# An antibody Fv against a Methylobacterium DUF6894 protein

The target is a DUF6894 domain-containing protein from Methylobacterium, possibly a single domain of it.

Target sequence: MPVERYRFHCTDGEHAVIDRTGRWVRNPELIWSHAERVAREVMDSCGSQLDWSEWIVDIHDSKGRRAGMLNFTDVRDERQAA

Starting Fv: VH: EVQLVESGGGLVKPGGSLKLSCTASGFTFSISWSSWVRQTPEKRLEWVAFIHPAIDYTYYPDTVKGRFTISRDNAENTLYLQMSSLKSEDTAIYYCARERYRRQNYWGLGTTLTVSS VL: DIQMTQSPSSLSASLGGRVTITCKASQDVKRYAAWYQHKPGKGPRLLIHYNNNPQPGIPSRFSGSGSGRDYSFSISNLEPEDVATYYCLQQYYPYSFGAGTKLELK

Modelled complex:
């Protein structure tokens, strides 16, 4: 399968963590697991106590088209289940 | 309080140039997705420029591509639209807007451009 | 550019009634469709984003649906404050508005 570069930007509409590097992905279904990893990394780096309820991962393909959106709230349950 | 104030509109002859400004308070343009949107005399809404905060990507519809340039000045917290080779079809009220995912966009008050002989 | 063909251009309906507005995109916009309300003297107001997600505080009588290229917006139990022009918007790449639908009450 062809490999394509996706960008995984995080934002709540007021603040952003911008993916300036991108990630090369062979199987497009893996963009969701990458998005979950990015969201966890942002929360871990910026403070798990912050209010992440409005945050999303805004996924763009190599042409800048939107490829998906993941709510941060959809990944928090795994971190709390430790 | 978030506020967007556009300025720089006026009367311009066909073929002329004009630069619009949008000054923000309550947020910064350096991390926001921002655009210029115009409302034509027929009350149609048309975006005319979009700027991505991360990659300095800019996007224009074919109707203005090559004639309009969006930019921002982070030190002045100001968004710009440089317009050249203006046509009567460019007559409109121009708004700057800030995209907010899952929330209302912030909109300016608008500034009017009239392109007429 | 992605075109959004919105219909009808105008509607006249009775209080308490139901109206439906449609938009057809020139290509698949992957459910990245939004619906705005615009009243004279006010800025556009986002009602529905990402196909069928209402904004907080938007009455349940406003709804959106669709997929691929075909999207619909409905208002039920029409009230006097619903008199406005309604626009669809695609946000897939990057933005395009429909031409608008002016809603009036009989």
């Amino acid at each position: 399968m062809p490999v394509e570069r996706y960008r995984f930007h995080c934002t709540d509409g007021e603040h952003a963590v911008i993916d300036r590097t991108g990630r090369w992905v062979r199987n497009p279904e893996l963009i969701w697991s990458h998005a979950e990893r990015v969201a966890r990394e942002v929360m871990d780096s910026c403070g798990s106590q912050l209010d992440w309820s409005e945050w999303i991962v805004d996924i763009h393909d190599s042409k800048g088209r939107r490829a998906g959106m993941l709510n941060f709230t959809d990944v928090r349950d795994e971190r709390q289940a430790a | 309080e978030v506020q967007l104030v556009e300025s720089g509109g006026g009367l311009v002859k066909p073929g002329g140039s004009l630069k619009l400004s949008c000054t923000a308070s309550g947020f910064t343009f350096s991390i926001s997705w921002s655009s210029w949107v115009r409302q034509t005399p027929e009350k149609r809404l048309e975006w005319v420029a979009f700027i991505h905060p991360a990659i300095d990507y800019t996007y224009y519809p074919d109707t203005v591509k090559g004639r309009f340039t969006i930019s921002r000045d982070n030190a002045e917290n100001t968004l710009y639209l440089q317009m050249s080779s203006l046509k009567s079809e460019d007559t409109a009220i121009y708004y700057c807007a800030r995209e907010r995912y899952r929330r209302q966009n912030y909109w300016g008050l608008g500034t009017t451009l009239t392109v007429s002989s | 550019d992605i075109q959004m063909t919105q219909s009808p251009s105008s509607l006249s309906a009775s209080l308490g009634g139901r109206v439906t507005i449609t938009c057809k995109a020139s290509q698949d916009v992957k459910r990245y469709a939004a619906w705005y309300q615009h009243k004279p003297g006010k800025g556009p107001r986002l009602l529905i984003h990402y196909n069928n997600n209402p904004q907080p505080g938007i009455p349940s009588r406003f709804s959106g649906s669709g997929s691929g290229r075909d999207y619909s917006f409905s208002i039920s139990n029409l009230e006097p404050e619903d008199v406005a022009t309604y626009y669809c918007l695609q946000q897939y790449y990057p933005y395009s508005f429909g031409a608008g639908t002016k809603l009036e009450l009989k």

All structures and binding effects here come from computation and would have to be confirmed by experiment. Numbering runs sequentially along each chain rather than following an antibody scheme, and residues not labeled heavy or light belong to the target.

The starting design lays CDR-H3 across the target's strands and neighboring loops. Heavy Y101 rests on T11 and I56 and hydrogen-bonds to D58. Around it, heavy R98, R100 and R103 form salt bridges with E14, heavy E99 pairs with R66, and heavy R102 hydrogen-bonds to N71. Heavy W33, H52 and A54 meet H60, H9 and I18, respectively, while CDR-L1 and CDR-L3 follow the stretch from G64 to G68. This design is the current lead until a candidate improves on it.

## Light Y32G

Light Y32G reduces predicted binding. The CDR-L1 tyrosine lies against R66 and hydrogen-bonds to the G68 backbone. Glycine has no side chain to do either, which may be why the candidate cannot be placed reliably on the target.

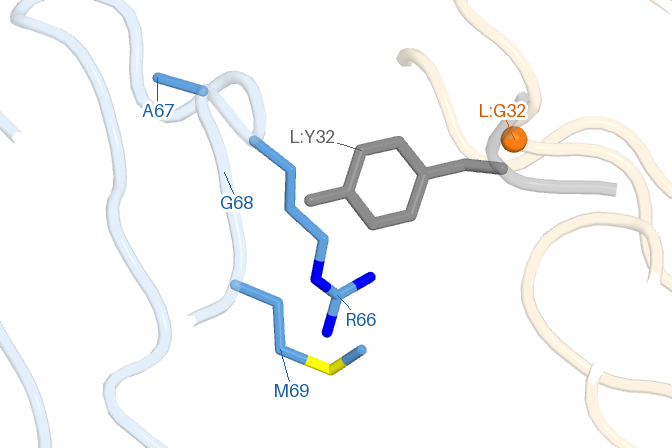
Light Y32G, laid onto the earlier pose beside R66 and G68, with the old side chain gray, the new residue orange and target residues blue. Each close-up shows one of several predicted models, with close polar atoms joined by dashes; only those that persist from model to model count as bonds in the text.

## Heavy R98D/Y101R

The predicted effect of heavy R98D/Y101R is negative. No dependable pose emerges. Aspartate puts a negative charge where heavy R98 engaged E14 and the backbone of its loop, while arginine brings a charge to the largely nonpolar patch at T11 and I56. Either could be responsible.

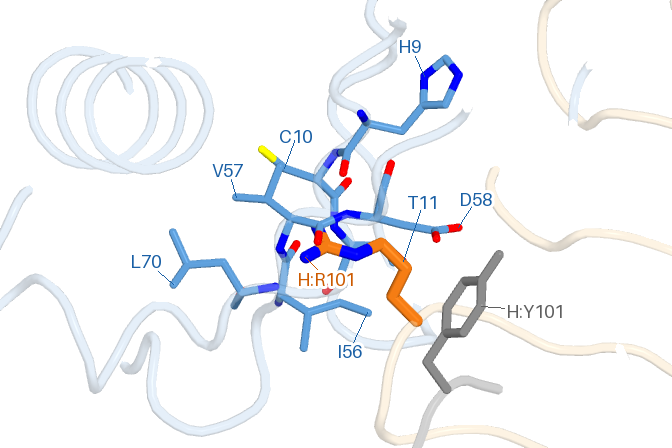
Heavy Y101R, laid onto the earlier pose near T11, I56 and D58.

## Heavy Y101F

With heavy Y101F, the modelled interface improves. The ring keeps T11 and I56 and still touches D58, although it can no longer hydrogen-bond there. Heavy W33 takes over that bond, leaving H60 for T11 and A16. The hydroxyl thus seems dispensable when a neighbor can satisfy the aspartate. This candidate becomes the current lead.

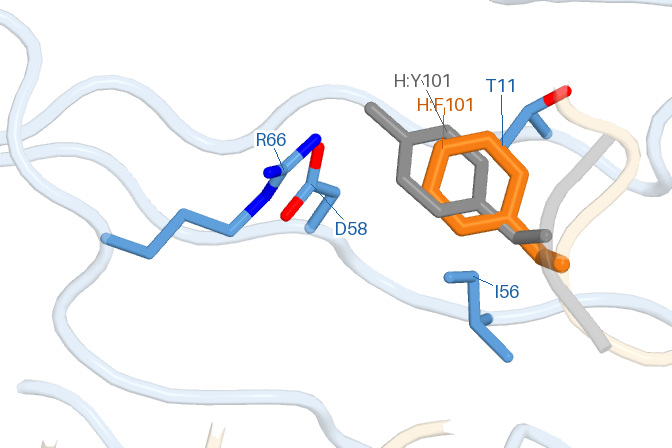
Heavy Y101F with T11, I56, D58 and R66.

## Heavy R100K

Heavy R100K is predicted to bind much more weakly. The arginine lies against G13 and forms a salt bridge with E14, whereas the lysine candidate has no well-defined pose. Since the charge is preserved, the site probably depends on arginine's reach or its flat guanidinium group, which can donate several hydrogen bonds.

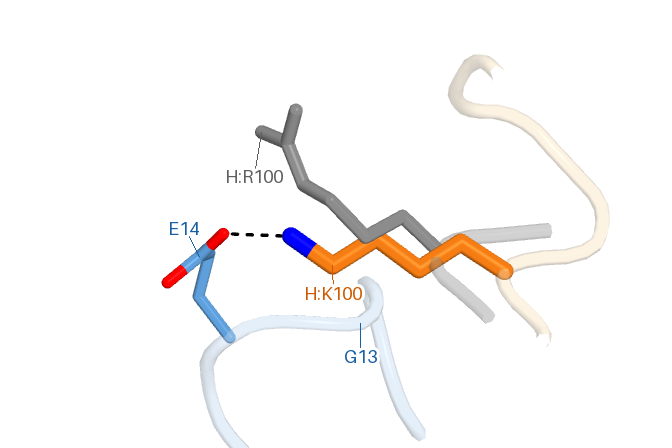
Heavy R100K beside G13 and E14.

## Heavy F101N

Heavy F101N is computed to be strongly unfavorable. Phenylalanine covers T11, I56 and D58, and with asparagine the binding mode becomes uncertain. A short polar amide is presumably a poor cover for this strand surface.

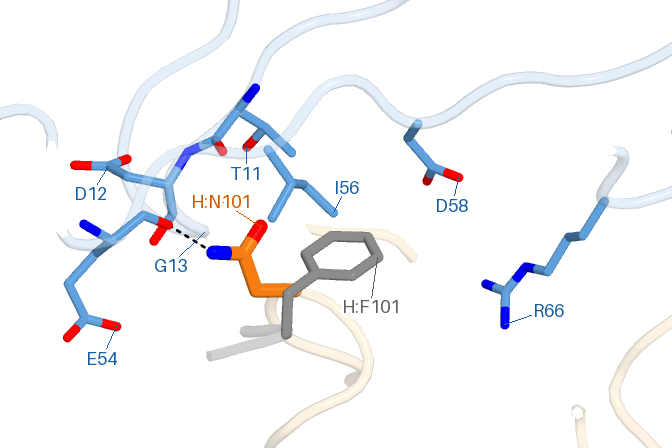
Heavy F101N near T11, I56 and D58.

## Heavy Y57N with light Y32F/Y93L

Heavy Y57N with light Y32F/Y93L improves predicted binding. Heavy N57 gives up the tyrosine's hold on G64, and light L93 only grazes H60 and the G64 to R66 loop. Light F32 loses the backbone hydrogen bonds to G68 and M69 but lies along the whole stretch from R66 to M69.

Elsewhere, heavy R103 gains a salt bridge with E14, while heavy R102 loses one with E54. These mixed changes do not single out a cause, and all three mutations pass into the current lead.

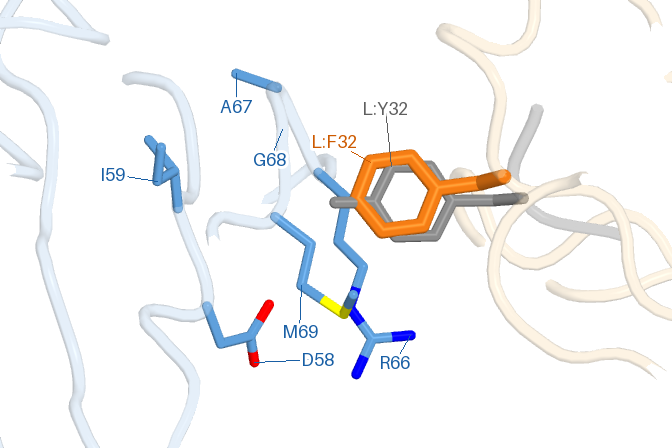
Light Y32F along R66, A67, G68 and M69.

## Heavy R103L with light Y50M

The modelled interface deteriorates sharply with heavy R103L and light Y50M, and no credible pose remains. Heavy R103 forms salt bridges with D12, E14 and E54, an acidic cluster that leucine cannot complement. Light Y50 rests on M69, so exchanging its ring for a flexible chain may add to the loss.

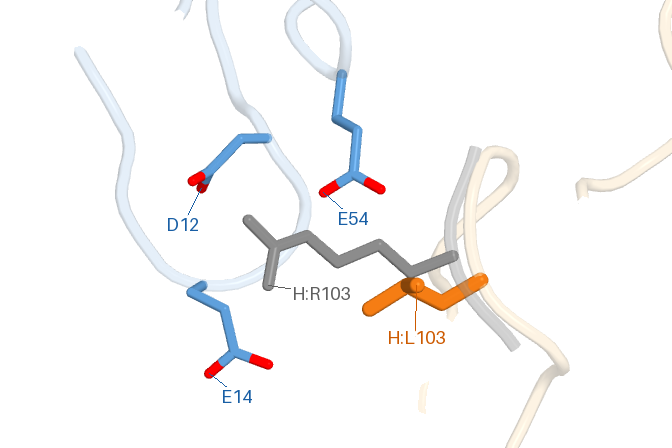
Heavy R103L, laid onto the earlier pose among D12, E14 and E54.

## Heavy I31Y/R98Q/R102L

Predicted binding falls steeply with heavy I31Y/R98Q/R102L. Heavy Y31 replaces a faint contact at A16 with a hydrogen bond to R20, but heavy Q98 keeps neither of the arginine's links to G13 and E14. Heavy R102 had run past E54, I56 and N71, hydrogen-bonding to T73 and the S53 backbone; leucine sits instead among I56, D58, R66 and M69. The pose shifts and heavy W33 loses its bond to D58, suggesting that the new contacts do not repay the lost polar anchors.

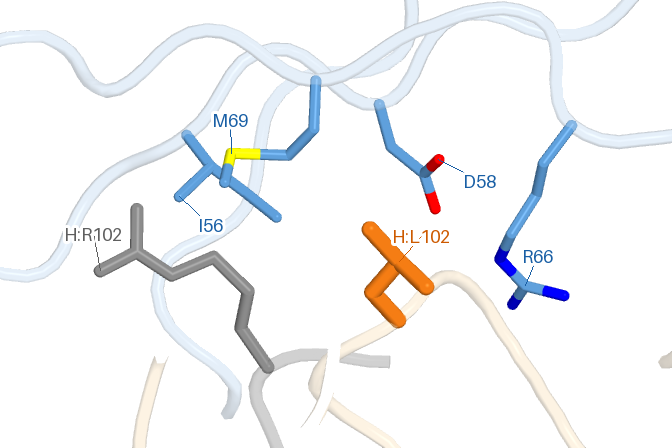
Heavy R102L near I56, D58, R66 and M69, with the old binder laid onto the new pose.

## Heavy H52N/A54I

For heavy H52N/A54I, the predicted effect is strongly negative. The CDR-H2 histidine touches H9 and hydrogen-bonds to D58 and H60, whereas asparagine only brushes H60. Heavy I54 does reach H9 and I18, but heavy P53 loses I18 and heavy W33 loses its bond to D58. The added nonpolar contact appears to be a poor trade for the hydrogen bonds around the aspartate.

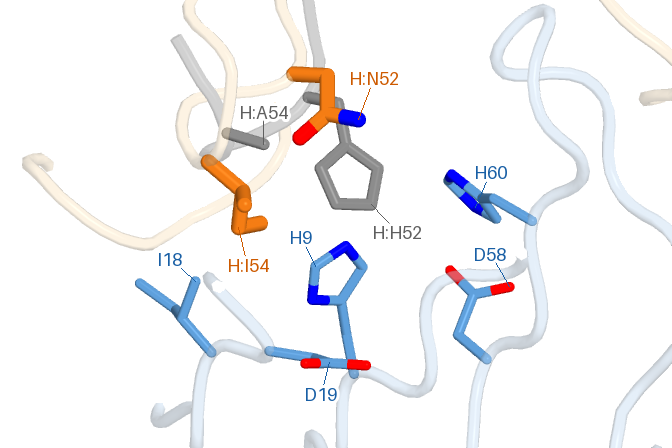
Heavy H52N/A54I with H9, I18, D58 and H60.

## Heavy H52Y with light L93V

A candidate carrying heavy H52Y and light L93V is predicted to bind more weakly. The tyrosine lies against H60 and bonds to the G64 backbone, giving up the histidine's hydrogen bonds to D58 and H60. Light V93 settles against R65, while light F32 and H49 lose M69. Losing a partner for D58 is again a plausible cost, though neither mutation is isolated.

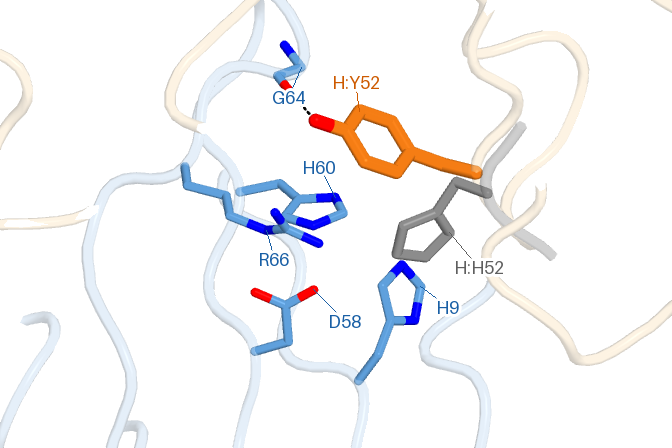
Heavy H52Y near H9, D58, H60 and G64.

## Heavy W33Y/R102G

Heavy W33Y/R102G greatly reduces predicted binding. Heavy Y33 keeps the bond to D58 but moves from T11 and A16 toward H60 and R66. Heavy G102 retains none of the arginine's contacts with S53, E54, I56, N71 and T73. That loss, perhaps along with a more flexible CDR-H3, is the likelier cause.

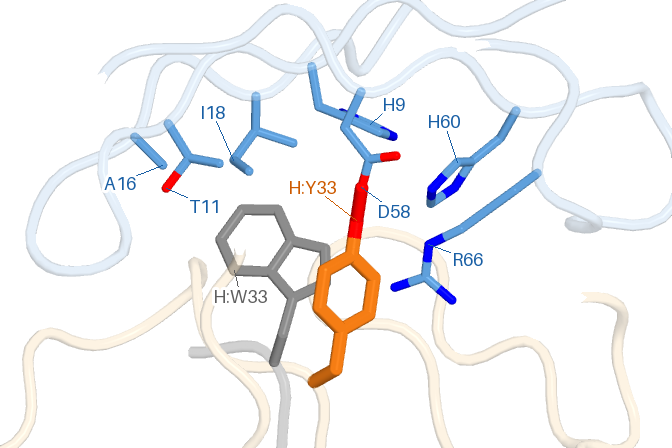
Heavy W33Y among T11, A16, D58, H60 and R66.

## Heavy R100K

Introduced into the current lead, heavy R100K is computed to be highly unfavorable. The arginine pairs with E14 here too, and lysine again leaves the pose unresolved. The preference for arginine therefore holds in both backgrounds.

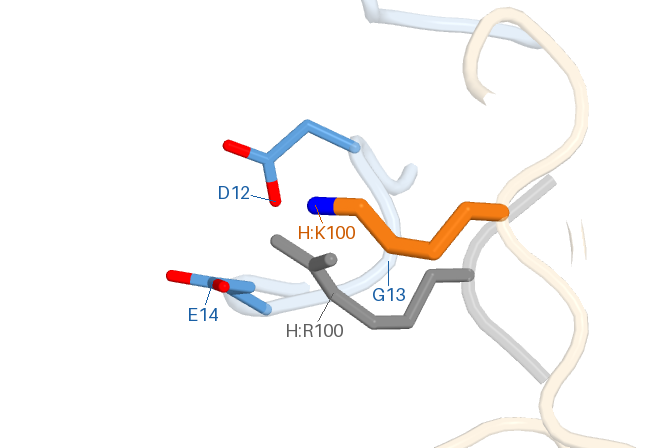
Heavy R100K beside D12, G13 and E14.

## Heavy Y59A/F101L with light P94E

Heavy Y59A/F101L with light P94E is predicted to bind far more weakly, and its placement is uncertain. Alanine cannot make heavy Y59's hydrogen bond to the G64 backbone, and leucine offers T11 and I56 a branched surface in place of a flat ring. Light P94 has no stable target contact, but may shape CDR-L3. Each change could contribute.

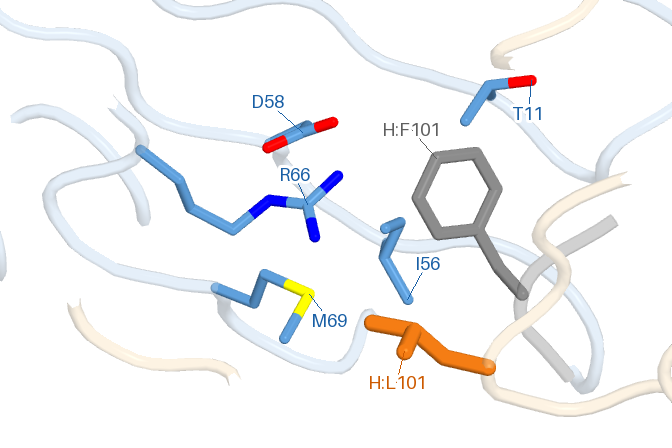
Heavy F101L near T11, I56, D58 and M69.

## Heavy F101N

In the current lead, heavy F101N makes the modelled interface much worse. The ring over T11 and I56 is gone, and once more no reliable pose forms. This supports the inference that the patch needs a broad nonpolar partner.

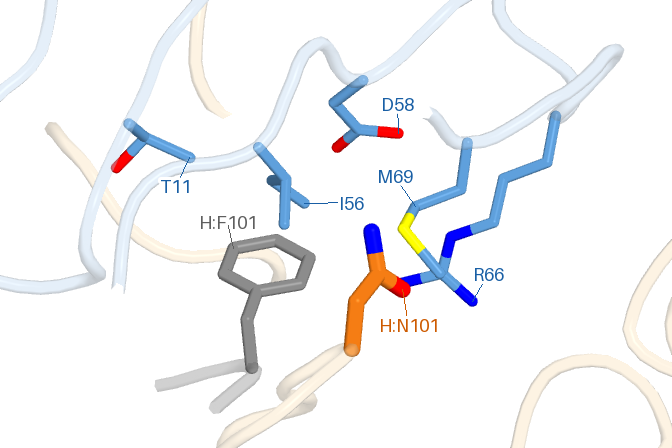
Heavy F101N with T11, I56, D58, R66 and M69.

## Heavy W33Y with light F32N

With heavy W33Y and light F32N, predicted binding is greatly improved. Heavy Y33 lies against T11 and D58 and preserves the hydrogen bond to the aspartate. Light N32 gives up the ring's spread over A67 to M69, staying against R66 and bonding to its backbone. Heavy F101 now reaches M69, light H49 bonds to N71, and light Y50 meets the target's helical W32. The salt bridges from heavy E99 to R66 and from heavy R103 to D12 are lost.

The smaller side chains may let the surrounding residues settle closer, although the credit cannot be divided between them. The result also suggests that heavy R102G drove the earlier loss with heavy W33Y. Both mutations enter the current lead.

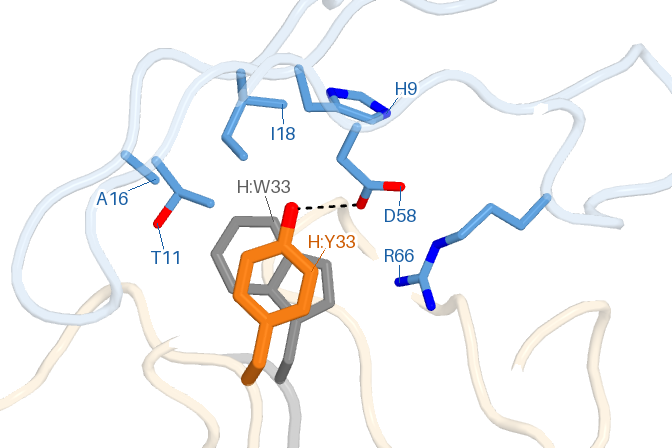
Heavy W33Y near T11, A16, D58 and R66.

## Heavy R102Y

Heavy R102Y has a large negative predicted effect. Arginine extends along E54, I56 and N71, whereas tyrosine keeps I56 but turns toward R66 and M69, much as leucine did. The pose shifts, heavy H52 loses its bond to D58, and heavy Y33 leaves T11. As a lone mutation, this is the clearest sign that the long, charged side chain helps position CDR-H3.

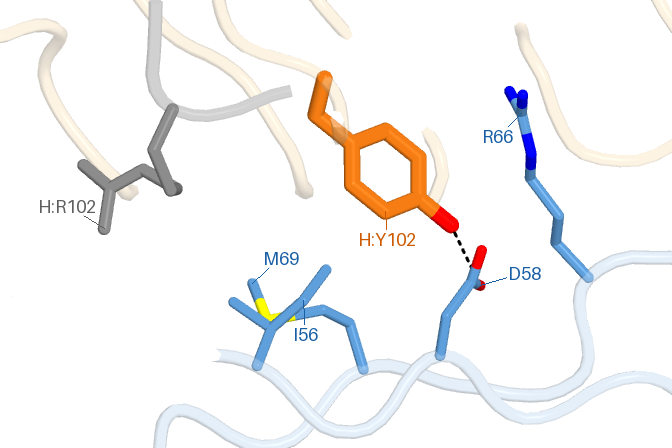
Heavy R102Y near I56, D58, R66 and M69, with the old binder laid onto the new pose.

## The final design

The best design carries heavy W33Y/Y57N/Y101F and light Y32N/Y93L. It is predicted to bind far more tightly than the starting Fv, and its interface is modelled with confidence.

Final Fv: VH: EVQLVESGGGLVKPGGSLKLSCTASGFTFSISYSSWVRQTPEKRLEWVAFIHPAIDNTYYPDTVKGRFTISRDNAENTLYLQMSSLKSEDTAIYYCARERFRRQNYWGLGTTLTVSS VL: DIQMTQSPSSLSASLGGRVTITCKASQDVKRNAAWYQHKPGKGPRLLIHYNNNPQPGIPSRFSGSGSGRDYSFSISNLEPEDVATYYCLQQYLPYSFGAGTKLELK

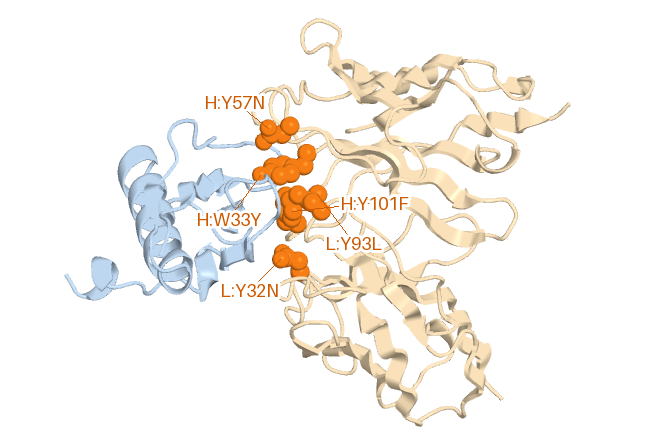
The final complex, with the target pale blue, the binder pale orange and the side chains that differ from the start as orange spheres.

## What this target wants from a binder

The predictions favor a nonpolar aromatic ring at heavy 101, over T11, I56 and M69, with arginines on either side: heavy R100 for E14 and heavy R102 along E54, I56 and N71. Heavy R103 also suits the acidic surface at E54, though it changes only in combination. At the edge of the central patch, the models favor hydrogen-bond partners for D58, supplied by heavy Y33 and H52.

The G64 to M69 stretch offers exposed backbone, which heavy Y59 and light N32, Q91, Y92 and L93 engage. Light 32 appears to need a side chain that reaches R66, but not necessarily a ring. Light H49 and Y50 extend the interface over M69, N71 and the target's W32.

The predictions argue against lysine at heavy 100, a small polar residue at heavy 101, tyrosine at heavy 102 and glycine at light 32. With less certainty, they also discourage other uncharged replacements for the CDR-H3 arginines and any change that strips D58 of its hydrogen bonds.